The starting design is a 126-residue nanobody that sits against a thioredoxin from Spirochaetota, with its CDR1 and CDR3 loops covering a patch of helices and loops. All structures and binding outcomes described here come from computational prediction, and none has been measured.

Target sequence: MIQKLNAEQCGQAMKDGEFDAAIRNAAARVAIILTQSWCPQWPMMRSWLEKGAQEAGAEVFFVEYDREAFFEPFMAFKEDTLGNRNVPYVRYYRDGSLVAQSNYLAKDGFVKNFSR

Starting nanobody: QVQLVESGGGLVQAGGSLRLSCAASGRTSRLYAMGWFRQAQGKEREFVATIILDDGSTYYTNSVKGRFTISRDDATNTVYLQMNSLKPEDTAIYYCAASRFYFGDYYYLPGPYPYWGQGTQVTVSS

Folding the sequences together gives this model.
């Protein structure tokens, strides 16, 4: 299942410095993708993401934060707190714990990051 | 929040020169790139030039190579566009743009630049 993060979920992450446990534990494996709508690598990732999620047995959340009212503060959170200045940016969780981070990877790399 | 203010536009005869300036203020410590786009009446905004602030690399659209030079003041967050050998087809509103993103080869797209100035008019008469 691939779901968009809402403003409340993004606001809570900014306040707490991390996505809420309800999101991180939505399944045994969760991916959270922070991206912007102009990025050509984002449509490339979208083209295989459903298959990759199925192969990994993962739930996927995403936000195109440049299209949101919280763009500026969320960008600062991503860059300053989460430490990533590129898009797409993927956070990989296993049983609620962060196990990997990446920018763009192809499907096999995405699936493999849950095994780290 | 980054604010950009352009200056230096105006009317100039073909073959002449102008120097545009763009001063950045606000949260400028994490700026990655600053650049220039232009929009002629009835046309889409097009890329002109950008400079990567970390390493000084510059990129230009083909129609301005050899005539325009983008540069920066190392002591401030100000970039310049020196425009020489101006042609009537250079007539446009010139917009300063800035980004905090590492955008790789995508410097020519407007999407990577979330911060824009109000624009300054450059008019080149024959």
């Amino acid at each position: 299942m691939i779901q968009k993060l809402n403003a409340e979920q993004c606001g809570q992450a900014m306040k707490d410095g991390e996505f809420d446990a309800a999101i991180r534990n939505a399944a045994a494996r969760v991916a959270i993708i922070l991206t912007q709508s102009w990025c050509p690598q984002w449509p490339m990732m979208r083209s295989w993401l459903e298959k990759g999620a199925q192969e990994a047995g993962a739930e996927v959340f995403f936000v195109e934060y440049d299209r949101e009212a919280f763009f500026e503060p969320f960008m600062a959170f991503k860059e300053d707190t989460l430490g990533n200045r590129n898009v797409p940016y993927v956070r990989y969780y296993r049983d609620g714990s962060l196990v990997a981070q990446s920018n763009y990877l192809a499907k096999d790399g995405f699936v493999k990051n849950f095994s780290r | 929040q980054v604010q950009l203010v352009e200056s230096g536009g105006g009317l100039v005869q073909a073959g002449g020169s102008l120097r545009l300036s763009c001063a950045a203020s606000g949260r400028t410590s994490r700026l990655y790139a600053m650049g220039w786009f232009r929009q002629a009446q009835g046309k889409e905004r097009e890329f002109v030039a950008t400079i990567i602030l970390d390493d000084g690399s510059t990129y230009y659209t083909n129609s301005v190579k050899g005539r325009f030079t983008i540069s920066r003041d190392d002591a401030t967050n100000t970039v310049y566009l020196q425009m020489n050998s101006l042609k009537p087809e250079d007539t446009a509103i010139y917009y300063c743009a800035a980004s905090r993103f590492y955008f790789g080869d995508y410097y020519y797209l407007p999407g990577p630049y979330p911060y824009w100035g109000q624009g300054t008019q450059v008019t080149v008469s024959s």

Numbering is sequential along each chain and follows no antibody scheme. In CDR1, Arg27 and Arg30 form salt bridges with target Asp80. In CDR3, Arg100 pairs with target Glu79, Phe101 rests against target Gln36 and Met75, and Tyr102 lies along target Arg85. Further along CDR3, Tyr106, Gly111 and Pro112 gather around target Trp38, while Pro114 and Tyr115 meet target Phe71 and Glu72. Each mutant carries one substitution in the nanobody and is compared with its parent, the best design up to that point.

Tyr115Gly removes a CDR3 side chain that lies against target Glu72 and hydrogen-bonds to it. The predicted annotation is affinity-reducing. The mutant cannot be placed on the target with confidence, so its contacts are unknown. Losing the phenol's hold on Glu72 is a plausible cause, and glycine may also loosen the loop.

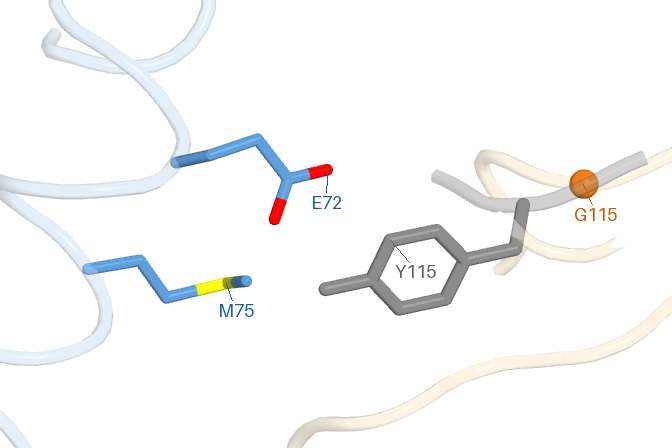
Tyr115Gly beside target Glu72 and Met75, with the old side chain in gray, the new residue in orange and target residues in blue. Dashes in these pictures mark polar contacts in a single prediction; a bond that most other predictions lack is treated as absent in the text.

Arg30Trp replaces a CDR1 arginine that forms a salt bridge with target Asp80 and a backbone hydrogen bond with target Arg85, whose like charge lies close by. The variant is predicted to bind less tightly than the parent. No reliable pose emerges, but the salt bridge is probably worth more than any relief from repulsion.

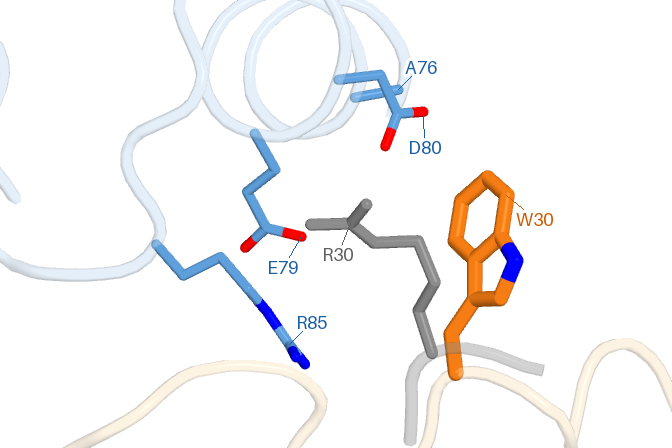
Arg30Trp with target Ala76, Glu79, Asp80 and Arg85.

Tyr32Asp puts an acid in place of a CDR1 tyrosine that only grazes target Arg85. The substitution makes predicted binding weaker. The modelled arrangement is uncertain and gives no evidence of a new charge pair. Since the tyrosine contributes little direct contact, its ring may instead support the nanobody's own loops.

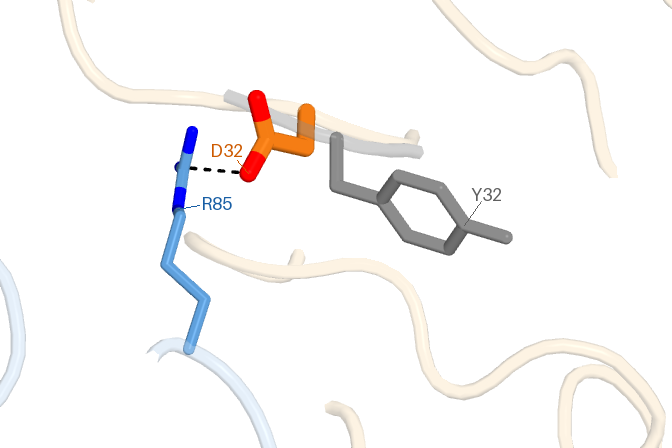
Tyr32Asp with target Arg85.

Pro112Ile exchanges a CDR3 proline resting on target Trp38 for a larger, branched residue. Here the substitution lowers computed binding. Where the isoleucine would sit is unresolved, although its bulk may be hard to accommodate beside the indole ring.

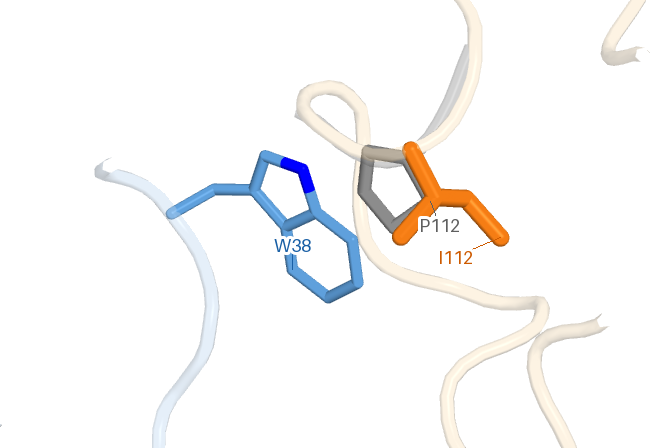
Pro112Ile with target Trp38.

Leu31Phe enlarges a CDR1 residue that has only marginal contact with target Arg85. The prediction annotates this variant as affinity-lowering. It yields no dependable model of the complex, and the leucine's slight contact does not explain the loss.

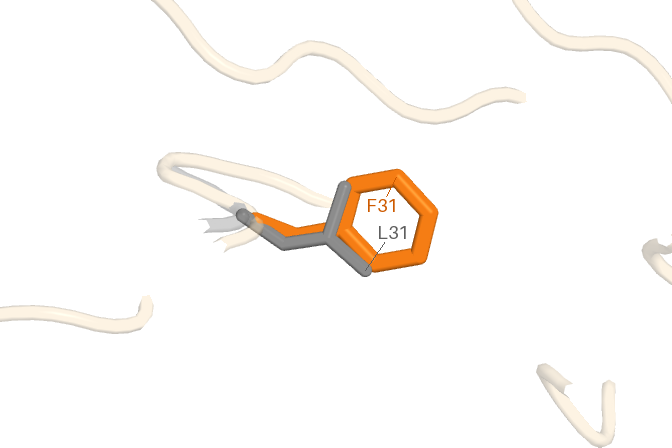
Leu31Phe, with no target residue near enough to be drawn.

Tyr115Ser returns to the tyrosine that packs against and hydrogen-bonds to target Glu72, this time retaining a hydroxyl. Its computed annotation is affinity-reducing. The binding geometry is again uncertain. Taken with the glycine mutant, the result suggests that this parent depends on the reach and packing surface of the ring, which a short polar side chain cannot supply.

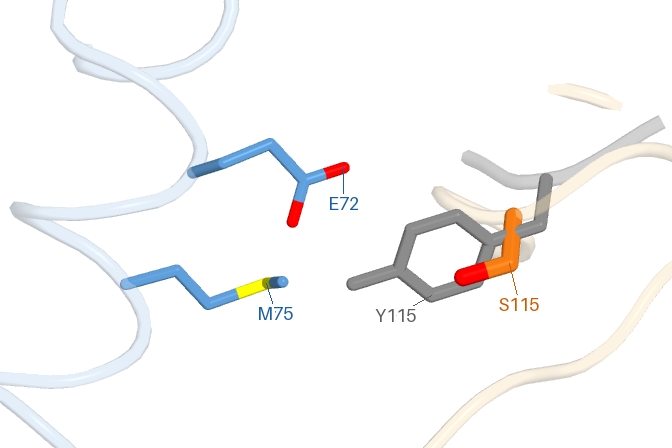
Tyr115Ser with target Glu72 and Met75.

Tyr102Gly strips the side chain from a CDR3 residue that lies against target Arg85 and shares a main-chain hydrogen bond with it. The resulting complex is expected to be less tight than that of the parent, which is still the starting design. No trustworthy pose is obtained. Glycine can in principle make the same backbone bond, so the loss probably reflects the missing ring or greater loop flexibility.

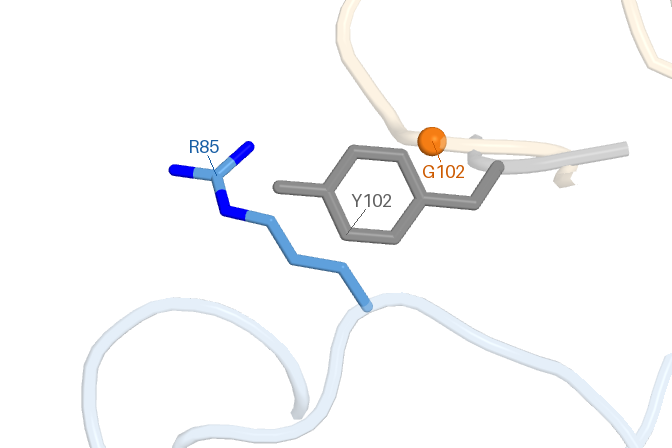
Tyr102Gly with target Arg85.

Phe101Val places a small aliphatic residue where a CDR3 phenylalanine contacts target Gln36 and Met75. It makes predicted binding far stronger, and the mutant becomes the parent. The valine engages different target residues, Trp38 and Val87, which suggests that a compact branched side chain fits a hydrophobic site between them that the ring does not use. The gain comes despite the loss of the salt bridge from Arg27 to target Asp80 and the backbone hydrogen bond from Gly111 to target Trp38.

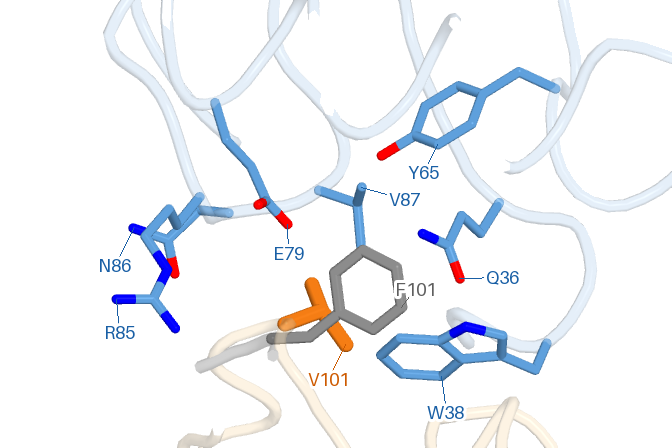
Phe101Val among target Gln36, Trp38, Tyr65, Glu79, Arg85, Asn86 and Val87.

Arg30Asp, made in the Val101 parent, reverses the charge of the residue that pairs with target Asp80 and makes a backbone hydrogen bond to target Arg85. Here the change sharply lowers predicted binding. The mutant has no well-defined placement, but an aspartate at this position would probably repel the target's Asp80. Both replacements of Arg30 thus point to the value of its salt bridge.

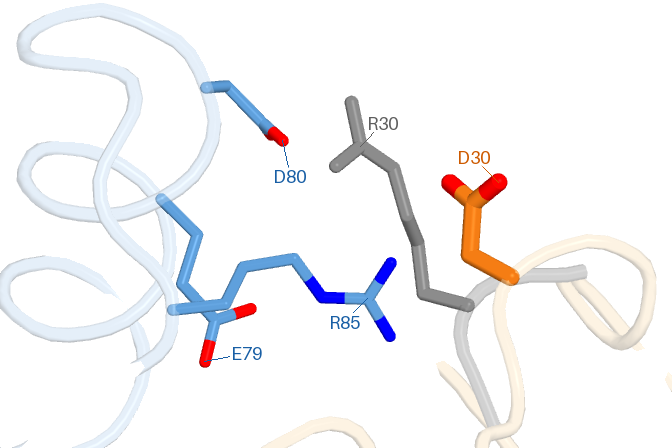
Arg30Asp with target Glu79, Asp80 and Arg85.

Gly111Arg adds a long, charged side chain to a CDR3 position that, in this parent, only brushes target Gln36 and Trp38. The variant is annotated in the prediction as strongly affinity-lowering. The arginine nevertheless packs against target Trp38, hydrogen-bonds to target Ser37 and forms a salt bridge with target Asp66. Elsewhere, Arg27 regains its salt bridge to target Asp80, and Tyr102 adds a hydrogen bond to target Arg85. However, the new charge lies near target Arg67, and Val101 loses contact with target Val87. These costs, perhaps with the loss of glycine's backbone freedom, appear to outweigh the added contacts.

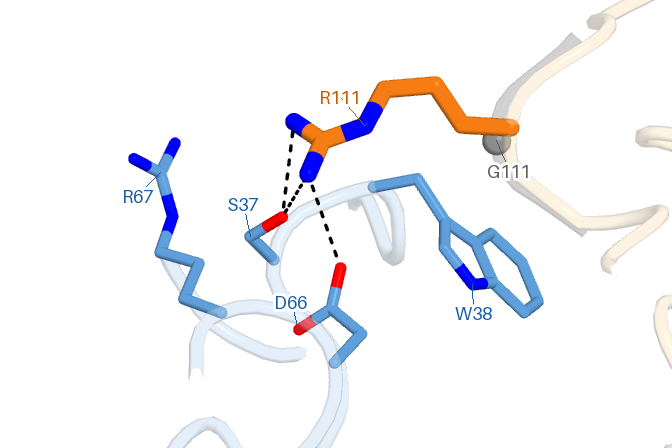
Gly111Arg with target Ser37, Trp38, Asp66 and Arg67.

Arg100Asn shortens and neutralizes a CDR3 residue that lies against target Glu79, forms a salt bridge with it and makes a backbone hydrogen bond to target Arg85. The predicted annotation is strongly affinity-reducing. Asparagine hydrogen-bonds to Glu79 and touches target Met75, but cannot supply the charge pair. Val101 also comes away from target Val87, Tyr102 loses its main-chain bond to target Arg85, and Tyr115 no longer packs against target Glu72. The arginine therefore seems to help position much of CDR3.

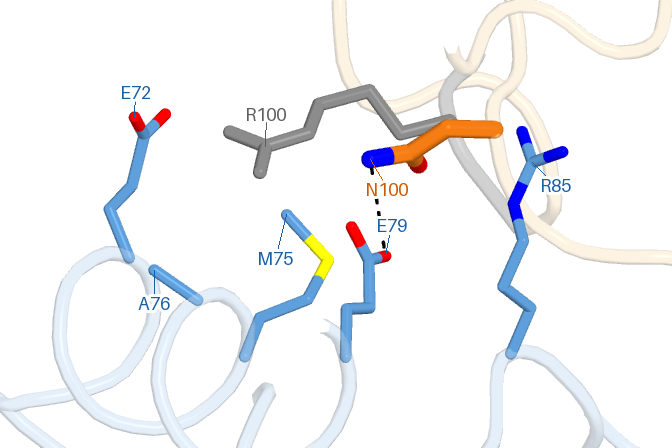
Arg100Asn with target Glu72, Met75, Ala76, Glu79 and Arg85.

Leu31Trp introduces the largest aromatic side chain at the CDR1 leucine that skims target Arg85. The modelled complex is far less tight than that of the parent. Tryptophan also makes only glancing contact with Arg85, while Arg30 loses its salt bridge to target Asp80 and Val101 its packing against target Trp38. As phenylalanine is disfavored too, aromatic bulk here may displace neighboring residues without adding useful contact.

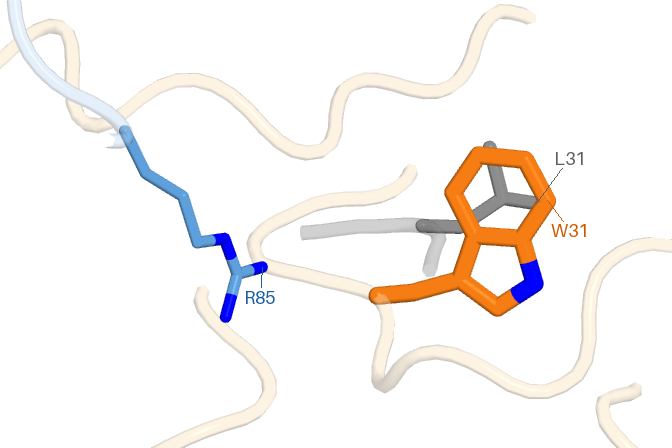
Leu31Trp with target Arg85.

Pro114Tyr replaces a CDR3 proline that rests against target Phe71. It makes computed binding stronger and is carried forward alongside Phe101Val. The tyrosine keeps the Phe71 contact and extends over target Glu72 and Met75, and this broader coverage of the helical surface probably accounts for the gain. In addition, nanobody Gln1 makes a backbone hydrogen bond to target Glu72, and Arg100 gains a salt bridge to target Asp80 while giving up its packing against target Glu79.

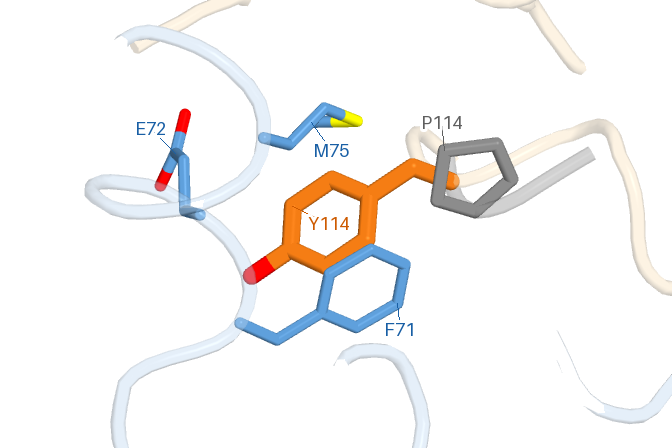
Pro114Tyr with target Phe71, Glu72 and Met75.

Pro112Gly removes the proline ring that lies on target Trp38. Here the substitution keeps predicted binding roughly steady, and the parent is retained. Glycine scarcely reaches Trp38, and Tyr106 shifts from that residue to target Gln41. Meanwhile, nanobody Phe103 moves onto Trp38 and Val101 picks up target Asn86, which may compensate. Position 112 seems to tolerate less bulk more readily than more, although glycine and isoleucine are tested in different parents.

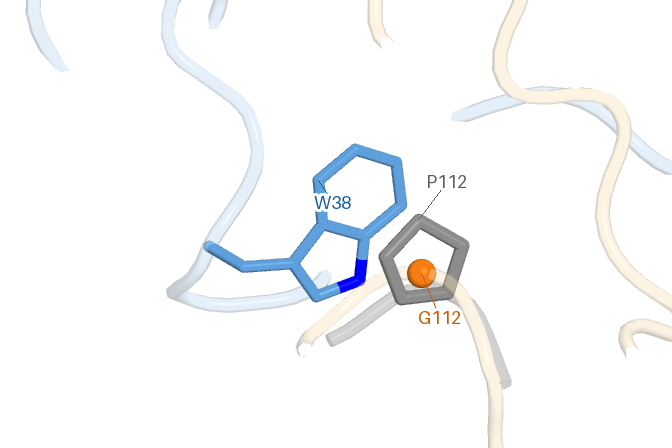
Pro112Gly with target Trp38.

Val101Leu lengthens the aliphatic side chain that contacts target Trp38 and Val87. The prediction annotates the variant as affinity-enhancing, and it becomes the parent. Leucine keeps both contacts and adds target Arg85 and Asn86, so it probably fills the site more fully than valine while avoiding the rigid shape of phenylalanine. Nearby, Tyr102 gains a hydrogen bond to target Arg85, Tyr106 meets target Gln41, and Leu109 settles on target Trp38. The hydrogen bonds from Gln1 and Tyr115 to target Glu72 are lost, as is the packing of Tyr102 against target Asn86.

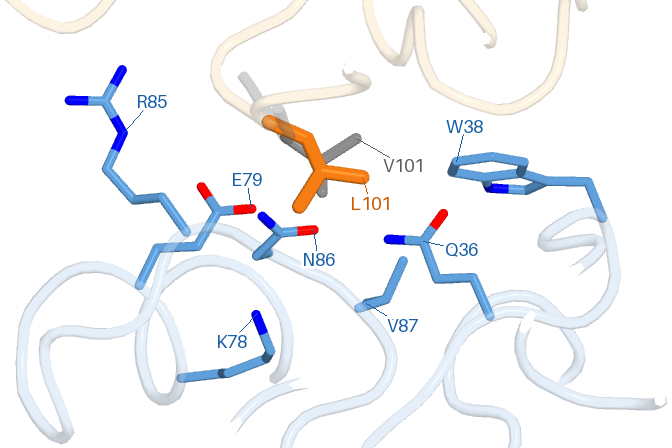
Val101Leu among target Gln36, Trp38, Lys78, Glu79, Arg85, Asn86 and Val87.

The best design overall differs from the start by Phe101Leu and Pro114Tyr. It is predicted to bind far more strongly than the starting nanobody, and its interface is modelled with confidence.

Final nanobody: QVQLVESGGGLVQAGGSLRLSCAASGRTSRLYAMGWFRQAQGKEREFVATIILDDGSTYYTNSVKGRFTISRDDATNTVYLQMNSLKPEDTAIYYCAASRLYFGDYYYLPGPYYYWGQGTQVTVSS

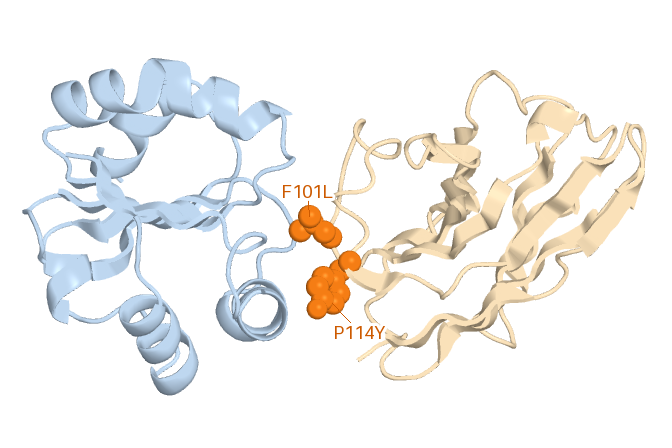
The whole final complex, with the target in pale blue, the nanobody in pale orange and the substituted side chains, Leu101 and Tyr114, as orange spheres.

Against this target, the predictions favor a binder that combines positive charge at the acidic Glu79 and Asp80 with well-fitted hydrophobic packing. Nanobody Arg30 and Arg100 supply the charge, whereas the Arg27 salt bridge appears dispensable. Position 101 favors a branched aliphatic side chain, leucine being the best of those tried, between target Trp38 and the loop from Arg85 to Val87. Tyrosine is favored at position 102, along target Arg85, and at position 114, where in the final design it covers target Phe71, Glu72 and Met75 and hydrogen-bonds to Glu72. Nanobody Tyr106, Leu109, Gly111 and Pro112 complete the interface around target Trp38, Pro40 and Gln41, with the backbone hydrogen bond from Gly111 to Trp38 present again.

The predictions disfavor removing the positive charge at nanobody position 30 or 100, placing aromatic residues at 31, and introducing arginine at 111 or isoleucine at 112. At least in the starting design, they also disfavor exchanging Tyr32, Tyr102 or Tyr115 for small residues. Added contacts appear to help most when they leave the two arginine anchors and the packing at position 101 in place.